Designing a minibinder against ribosomal protein uL22

The target is bacterial uL22, a protein of the large ribosomal subunit. Its binding site is a surface of beta strands, together with nearby loops and a small part of a helix.

Target sequence: MAFAVARARYLRIAPRKLRLVADLIRGKTVEEARTMLAYSLKRGAPLLSKVLESAVANAEYVATERNERIDSEEMLVTWITVDEGPTLRRFRPQPRGRATRIRKRSSHVELWLGEAVEAEEGAGVKATR

Starting sequence of the 72-residue binder: HHLSPEERARKIAFLEAMIRMARKMRRWLRRNGIEDEDHPNYKSFKAFLRLMFAFAKKNGLEGMLADVADLQ

The predicted pose of the binder on its target:
Amino acid sequence: MAFAVARARYLRIAPRKLRLVADLIRGKTVEEARTMLAYSLKRGAPLLSKVLESAVANAEYVATERNERIDSEEMLVTWITVDEGPTLRRFRPQPRGRATRIRKRSSHVELWLGEAVEAEEGAGVKATR
Amino acid sequence: HHLSPEERARKIAFLEAMIRMARKMRRWLRRNGIEDEDHPNYKSFKAFLRLMFAFAKKNGLEGMLADVADLQ
């Protein structure tokens, strides 16, 4: 069985905004997540796409190292979290006035892929309500 | 029948990794104050626990679960 992890730190996006996109792909297959991220207009979508592809690459690397075959597209996003990263305080220069403070929030993401090989029949039919 | 010693060692190592993952999930949930069973990350955690317990039972490794009773 294979598990893969990818992390991205210091992503230039507020955690709340990134969590909205993370929620879309939680529990999805890699194939489904790729499609959802590719067609999303949300600013977090390309950021999570890179994390997802990094996790896929890690899974394929481990499988090759162990001489195992995997179906990476059928792997599931089993866990994804978005944590608050540092907030950078910047000053925007303004003519003839005091500088305006701006805050640049950041996020840390951790994404896990797992195989669905031993999933119970009910696990794929999570209550939609 | 009996697993080879090499095969059993791989199963043990995998279950140990699952236990570490489950503890990380629980720490994250506690750090964020998430106790609501309907929260998406809580649901992911419970689903992972079910897989971990099923894996241990299937492979005769239930004894390793004594240390994780508090995850439930």

The target's strands present the aromatic Trp79 and Trp112 among the polar Thr78 and Thr81 and the acidic Asp83 and Glu110. Its loops add Met1, Phe3 and Val117, among others. The binder meets this surface with two helices.

All structures and outcomes described here are model predictions, and none was measured in an experiment. Each variant is compared with the parent sequence, the best design up to that point. Edits are always made in the binder.

1. What happens when Met25, in helix 1, is changed to Gln? Result: Predicted binding is reduced. Met25 lies against the target's Trp79 and Trp112, and the model cannot place the Gln variant reliably. Gln is similar in length but polar, which suggests that these rings are better served by the nonpolar Met.

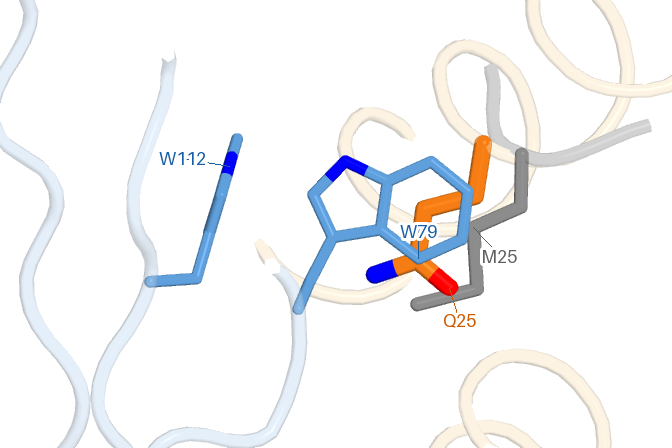
Met25 to Gln, with the old side chain in gray, the new one in orange and the target's Trp79 and Trp112 in blue. Dashes in these pictures mark polar contacts in a single prediction; a bond that most other predictions lack is treated as absent in the text.

2. How do Phe14 to Tyr and Ala17 to Glu, both in helix 1, affect the design? Result: Predicted affinity increases greatly, and both edits enter the parent sequence. Tyr14 rests on the target's Met1 and Phe3 just as Phe did, while position 17 has no lasting target contact before or after. Both edits add polarity, but the contacts do not explain the gain or show which edit supplies it.

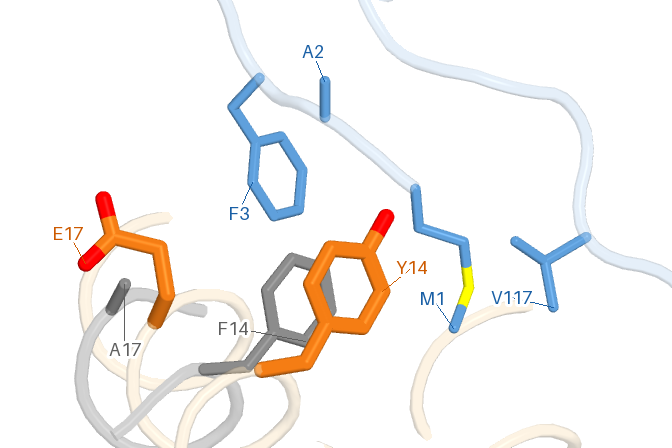
Phe14 to Tyr and Ala17 to Glu, with the target's Met1, Ala2, Phe3 and Val117.

3. What follows from Glu17 to Arg with Phe48 to Leu? Result: The pair is predicted to be strongly deleterious. In the parent, Phe48 of helix 2 meets the target's Phe3, and Glu17 has no regular partner on the target. The variant has no dependable binding position, so the lost ring, the charge reversal or both could be responsible.

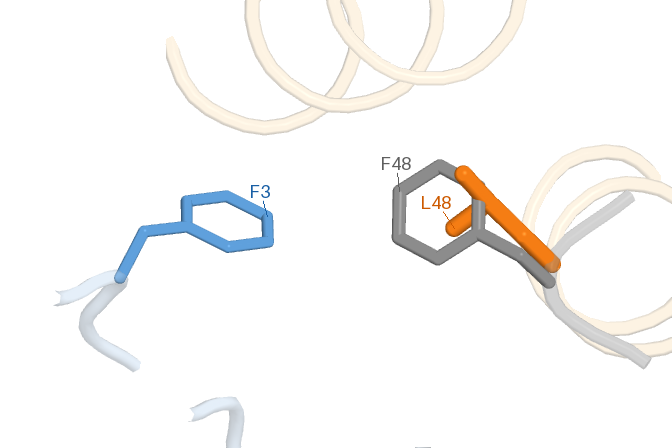
Phe48 to Leu, laid onto the parent's pose beside the target's Phe3.

4. How does helix 2 respond to Phe48 to Ile and Phe55 to Leu? Result: Predicted affinity decreases. Position 48 trades the target's Phe3 for Thr78, while position 55 keeps the target's Met1 but loses Val117. The smaller aliphatic side chains may cover these nonpolar loop residues less well, though their effects cannot be separated.

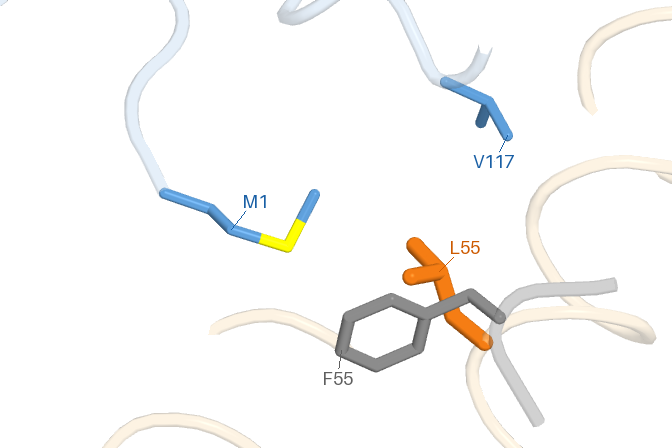
Phe55 to Leu, with the target's Met1 and Val117.

5. What is the effect of Glu17 to Pro with Lys43 to Ile? Result: By the model, this variant is far less likely to bind. Neither original residue engages the target steadily, yet the variant's placement becomes uncertain. Proline lacks the backbone NH that a helix uses for hydrogen bonding, so distortion of helix 1 is plausible, although Ile43 in helix 2 may contribute.

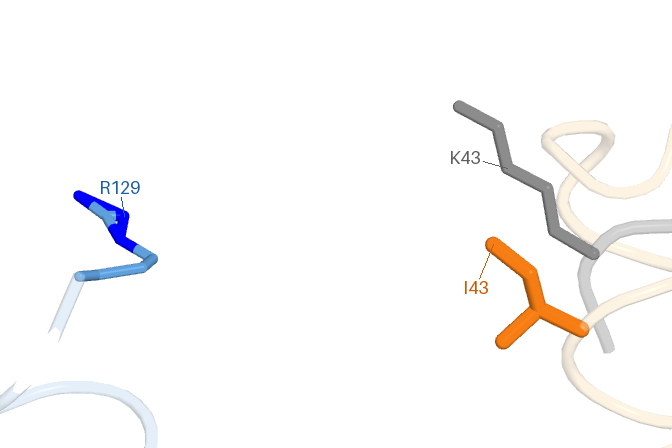
Lys43 to Ile, with the target's Arg129.

6. What do Met21 to Ile and Ser44 to Arg do together? Result: Predicted binding is sharply reduced. Met21 in helix 1 contacts the target's Phe3 and Trp112, and Ser44 in helix 2 sits against the target's Trp79. No convincing complex emerges after the edits. Branched Ile may fit less well than flexible Met, or the long Arg may crowd a space suited to Ser.

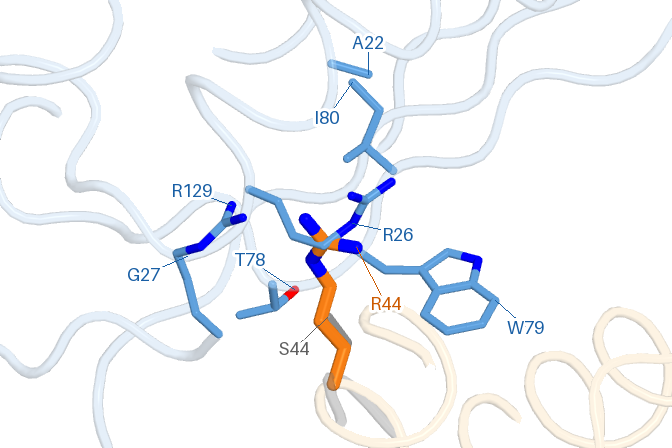
Ser44 to Arg, laid onto the parent's pose, with target residues including Arg26, Thr78, Trp79 and Ile80.

7. How does the design fare with Lys24 to Tyr and Trp28 to Tyr in helix 1? Result: Predicted binding is improved, and both edits are carried forward. Lys24 touched the target's Trp112 but lay near the like charge of its Arg7. Tyr24 keeps the Trp112 contact, removes that charge, and both touches and hydrogen bonds to the target's Glu110. Tyr28 preserves the packing against the target's Trp79, Thr81 and Asp83 and the hydrogen bond to Asp83, although binder Leu29 loses its hold on Trp79. The new chemistry at position 24 could explain the gain, but neither edit is tested alone.

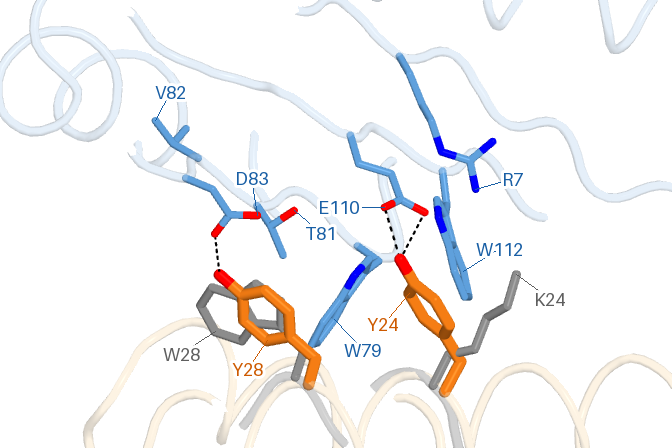
Lys24 to Tyr and Trp28 to Tyr, with target residues including Arg7, Trp79, Asp83, Glu110 and Trp112.

8. What comes of Asn32 to Lys with Asn59 to Tyr? Result: The pair is predicted to be neutral and is not kept. Neither Asn has a persistent target contact. Lys32 in helix 1 gains a salt bridge to the target's Asp83, while Tyr59 in helix 2 remains unengaged. An exposed salt bridge may add little because water already solvates both charges well.

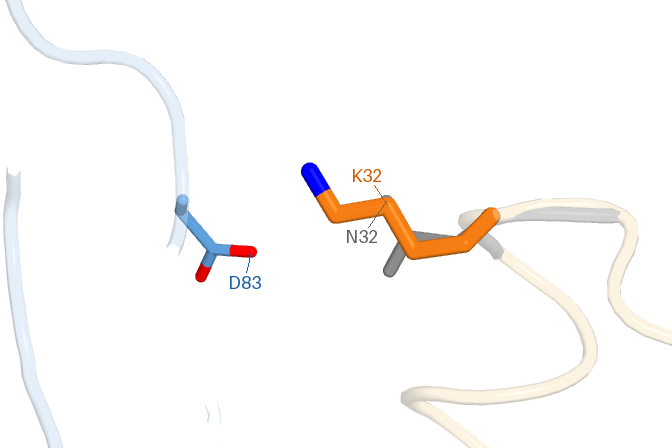
Asn32 to Lys, with the target's Asp83.

9. What if Met25 to Gln is combined with Lys58 to Arg? Result: The calculation disfavors this variant. Gln25 still reaches the target's Trp79 but loses Trp112. In helix 2, Lys58 grazes the target's Glu118, and Arg58 only brushes that residue and Val117. Since Gln25 alone was also disfavored, it is the likelier cause.

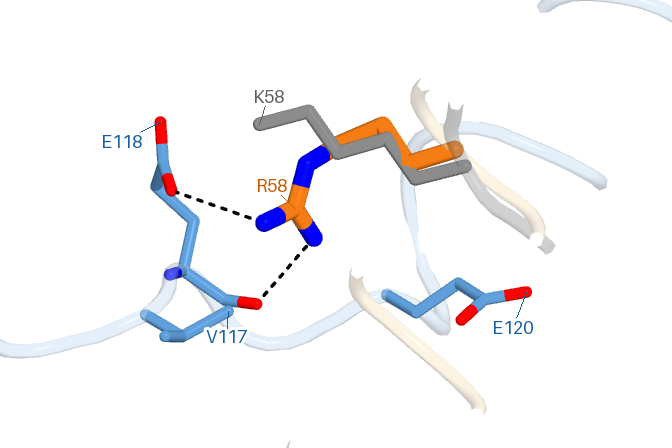
Lys58 to Arg, with the target's Val117, Glu118 and Glu120.

10. How do Met25 to Ile and Asn41 to Phe compare with the parent sequence? Result: Predicted affinity decreases steeply. In the parent, Met25 spans the target's Trp79 and Trp112, while Asn41 in helix 2 lies against Trp79 and hydrogen bonds to the backbone of the target's Ile80. The variant cannot be positioned with confidence. A Phe side chain cannot make that bond, and Ile has less reach than Met, so either could matter.

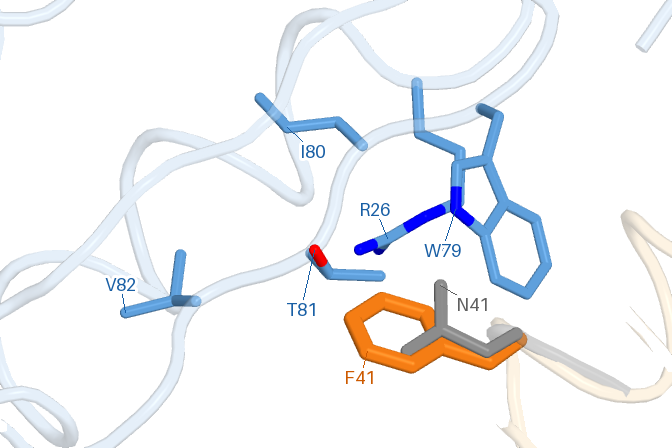
Asn41 to Phe, laid onto the parent's pose, with the target's Arg26, Trp79, Ile80, Thr81 and Val82.

11. What is expected from Met18 to Tyr with Lys58 to Arg? Result: Predicted binding is essentially unchanged, and the parent stays. Position 18 in helix 1 keeps the target's Phe3 and adds Met1, but binder Tyr14 loses Phe3, so the changes may offset each other. Arg58, like Lys, only skims the target's Glu118.

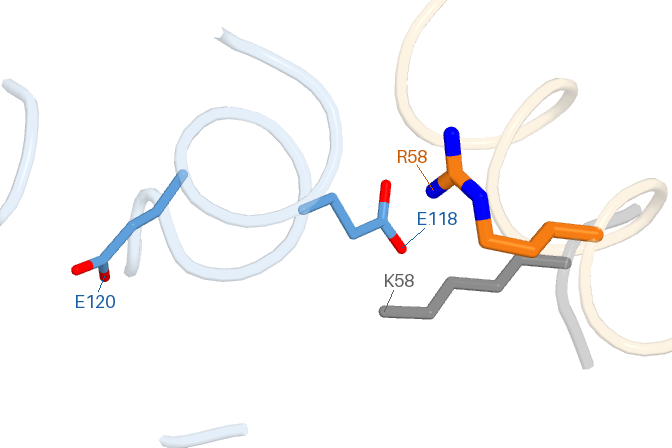
Lys58 to Arg, with the target's Glu118 and Glu120.

12. What happens with Tyr24 to Val and Tyr28 to His? Result: The variant is strongly disfavored by the calculation. The tyrosines hydrogen bond to the target's Glu110 and Asp83 and cover its Trp112, Trp79 and Thr81. With the replacements, the model finds no reliable arrangement. Val has no polar group and His is shorter than Tyr, so both packing and hydrogen bonding probably suffer.

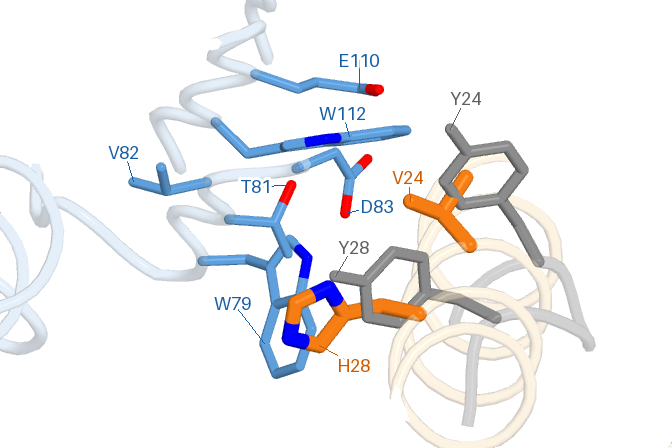
Tyr24 to Val and Tyr28 to His, with target residues including Trp79, Thr81, Asp83, Glu110 and Trp112.

13. How do Arg10 to Lys and Tyr14 to Asn, early in helix 1, affect the design? Result: Predicted affinity stays about level, and neither edit is retained. Position 10 gives up a marginal contact with the target's Glu68. Asn14 keeps the target's Met1 but loses Phe3, while binder Met18 picks up Met1. A ring at position 14 thus appears dispensable here, perhaps because Met18 compensates.

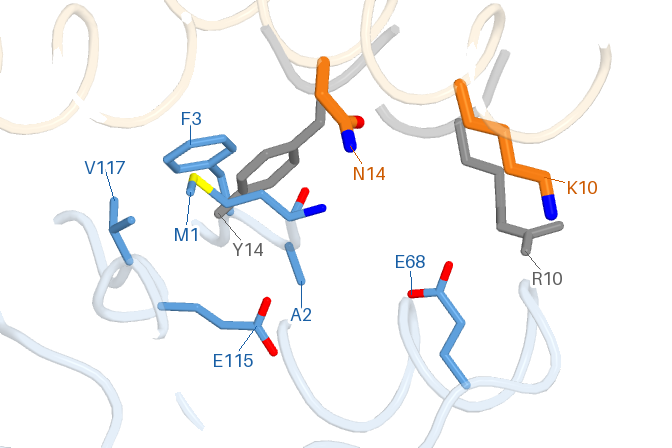
Arg10 to Lys and Tyr14 to Asn, with target residues including Met1, Phe3 and Glu68.

14. What does Leu29 to Pro do? Result: It is predicted to be highly deleterious. Leu29 has only a glancing contact with the target's Trp79, yet the Pro variant has no well-defined binding position. Proline probably disturbs helix 1 right beside binder Tyr28 and one turn from Met25.

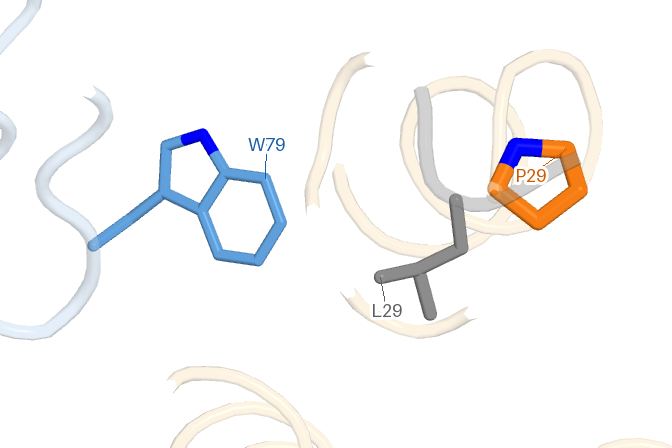
Leu29 to Pro, laid onto the parent's pose beside the target's Trp79.

15. What is the outcome of Tyr28 to Phe with Phe55 to Met? Result: The model rates this variant less likely to bind. Phe28 still lies on the target's Trp79 and Thr81 but loses both the packing and the hydrogen bond with Asp83. Met55 touches the target's Val117 as Phe did. The missing hydroxyl is the more visible explanation, though Met55 may share the cost.

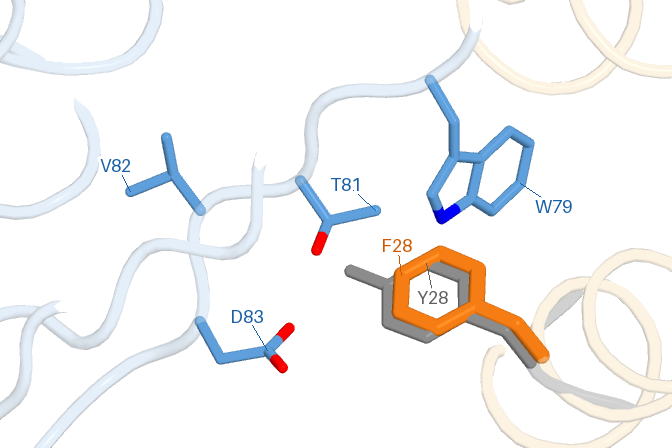
Tyr28 to Phe, with the target's Trp79, Thr81, Val82 and Asp83.

16. How does the design respond to Tyr14 to His and Met25 to Trp? Result: Predicted binding is greatly reduced. The parent sets Tyr14 against the target's Met1 and Phe3, and Met25 against its Trp79 and Trp112, whereas the variant gives no trustworthy complex. Because position 14 tolerated Asn, crowding by the bulky Trp25 seems the likelier cause, but His14 cannot be excluded.

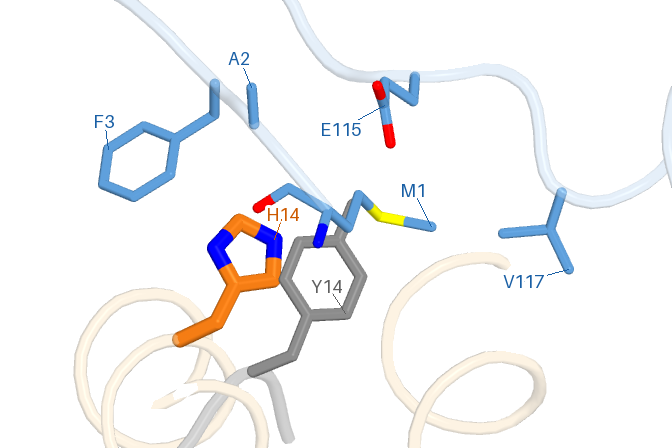
Tyr14 to His, with the target's Met1, Ala2, Phe3, Glu115 and Val117.

17. What does Asn59 to Tyr do alone? Result: The edit is predicted to be neutral and is left behind. Neither side chain makes lasting contact with the target, in agreement with variant 8.

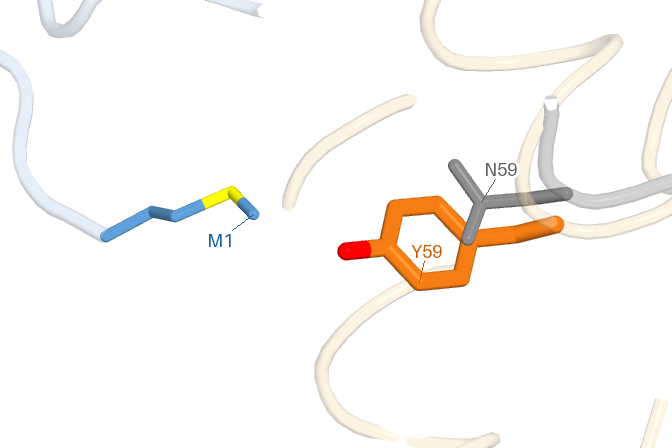
Asn59 to Tyr, with the target's Met1.

18. What follows from Phe48 to Tyr in helix 2? Result: Predicted affinity increases, and this variant becomes the parent sequence. Phe48 by now only grazes the target's Phe3, whereas Tyr48 settles against its Thr78. Elsewhere, binder Arg10 gains a salt bridge to the target's Glu68, and binder Tyr14 gains contact with the target's Ala2 and a hydrogen bond to its Glu115 backbone. A ring with a polar tip may suit the surroundings of Thr78 and adjust how the whole binder sits.

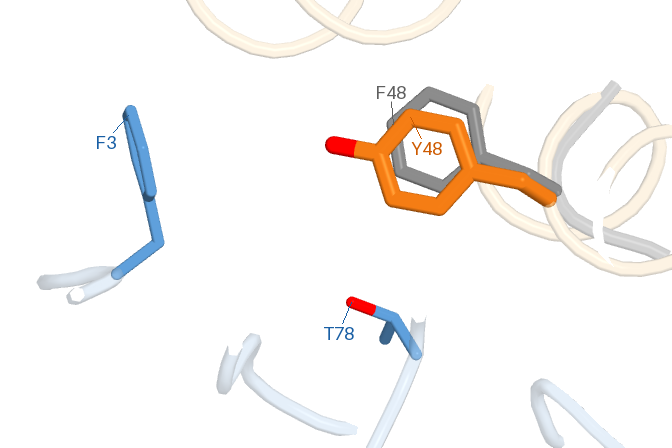
Phe48 to Tyr, with the target's Phe3 and Thr78.

19. What is the effect of Lys11 to Leu and Glu17 to Arg in helix 1? Result: Predicted binding is about the same, so the parent is retained. Position 11 keeps its contact with the target's Met1, and position 17 keeps the contact it now has with the target's Phe3. Arg17 approaches the like charge of the target's Arg66, while binder Tyr14 gains a hydrogen bond to the target's Ala2 backbone. This tolerance of Arg17 hints that Leu48 was the problem in variant 3, although the parents differ.

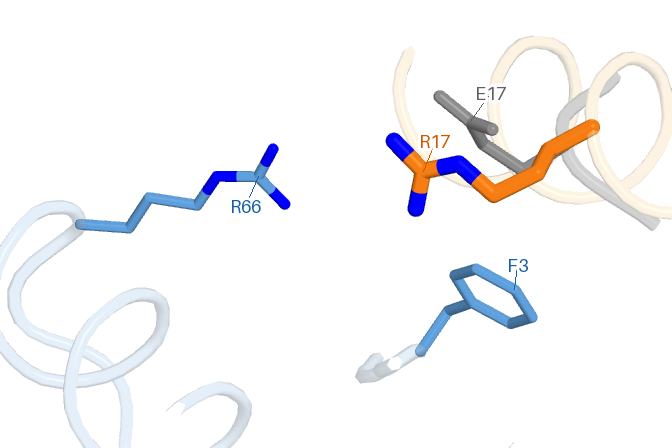
Glu17 to Arg, with the target's Phe3 and Arg66.

The best design overall is variant 18, which carries Phe14 to Tyr, Ala17 to Glu, Lys24 to Tyr, Trp28 to Tyr and Phe48 to Tyr. Its predicted binding is greatly improved over the start, and its interface is modelled with confidence.

Final sequence: HHLSPEERARKIAYLEEMIRMARYMRRYLRRNGIEDEDHPNYKSFKAYLRLMFAFAKKNGLEGMLADVADLQ

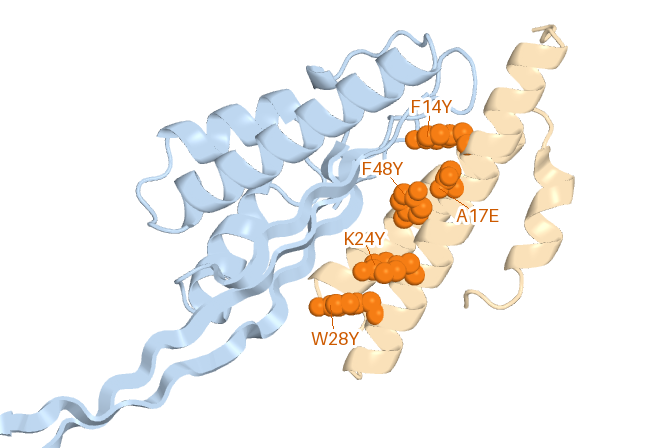
The whole final complex, with the target in pale blue, the binder in pale orange and the side chains that differ from the start as orange spheres.

Against the target's strands, the predictions favor side chains that combine packing with hydrogen bonding. Binder Tyr24 pairs with the target's Glu110, and Tyr28 covers its Trp79 and Thr81 while bonding to Asp83. Flexible, nonpolar Met at binder positions 21 and 25 suits the target's tryptophans. In helix 2, the favored design keeps the compact, polar Asn41 and Ser44 beside the target's Trp79 and sets Tyr48 against its Thr78.

Against the target's loops, the predictions favor binder Tyr14 and Glu17 as a pair, though each can be replaced in some combinations, and they support keeping Phe55 by the target's Met1 and Val117. The edits tried at binder positions 32, 58 and 59 bring no computed gain. The calculation disfavors Gln at 25 and proline within helix 1. On the evidence of paired edits, it also argues against Ile or Trp at 25, Ile at 21, bulky residues at 41 and 44, aliphatic residues at 48, and giving up the tyrosines at 24 and 28.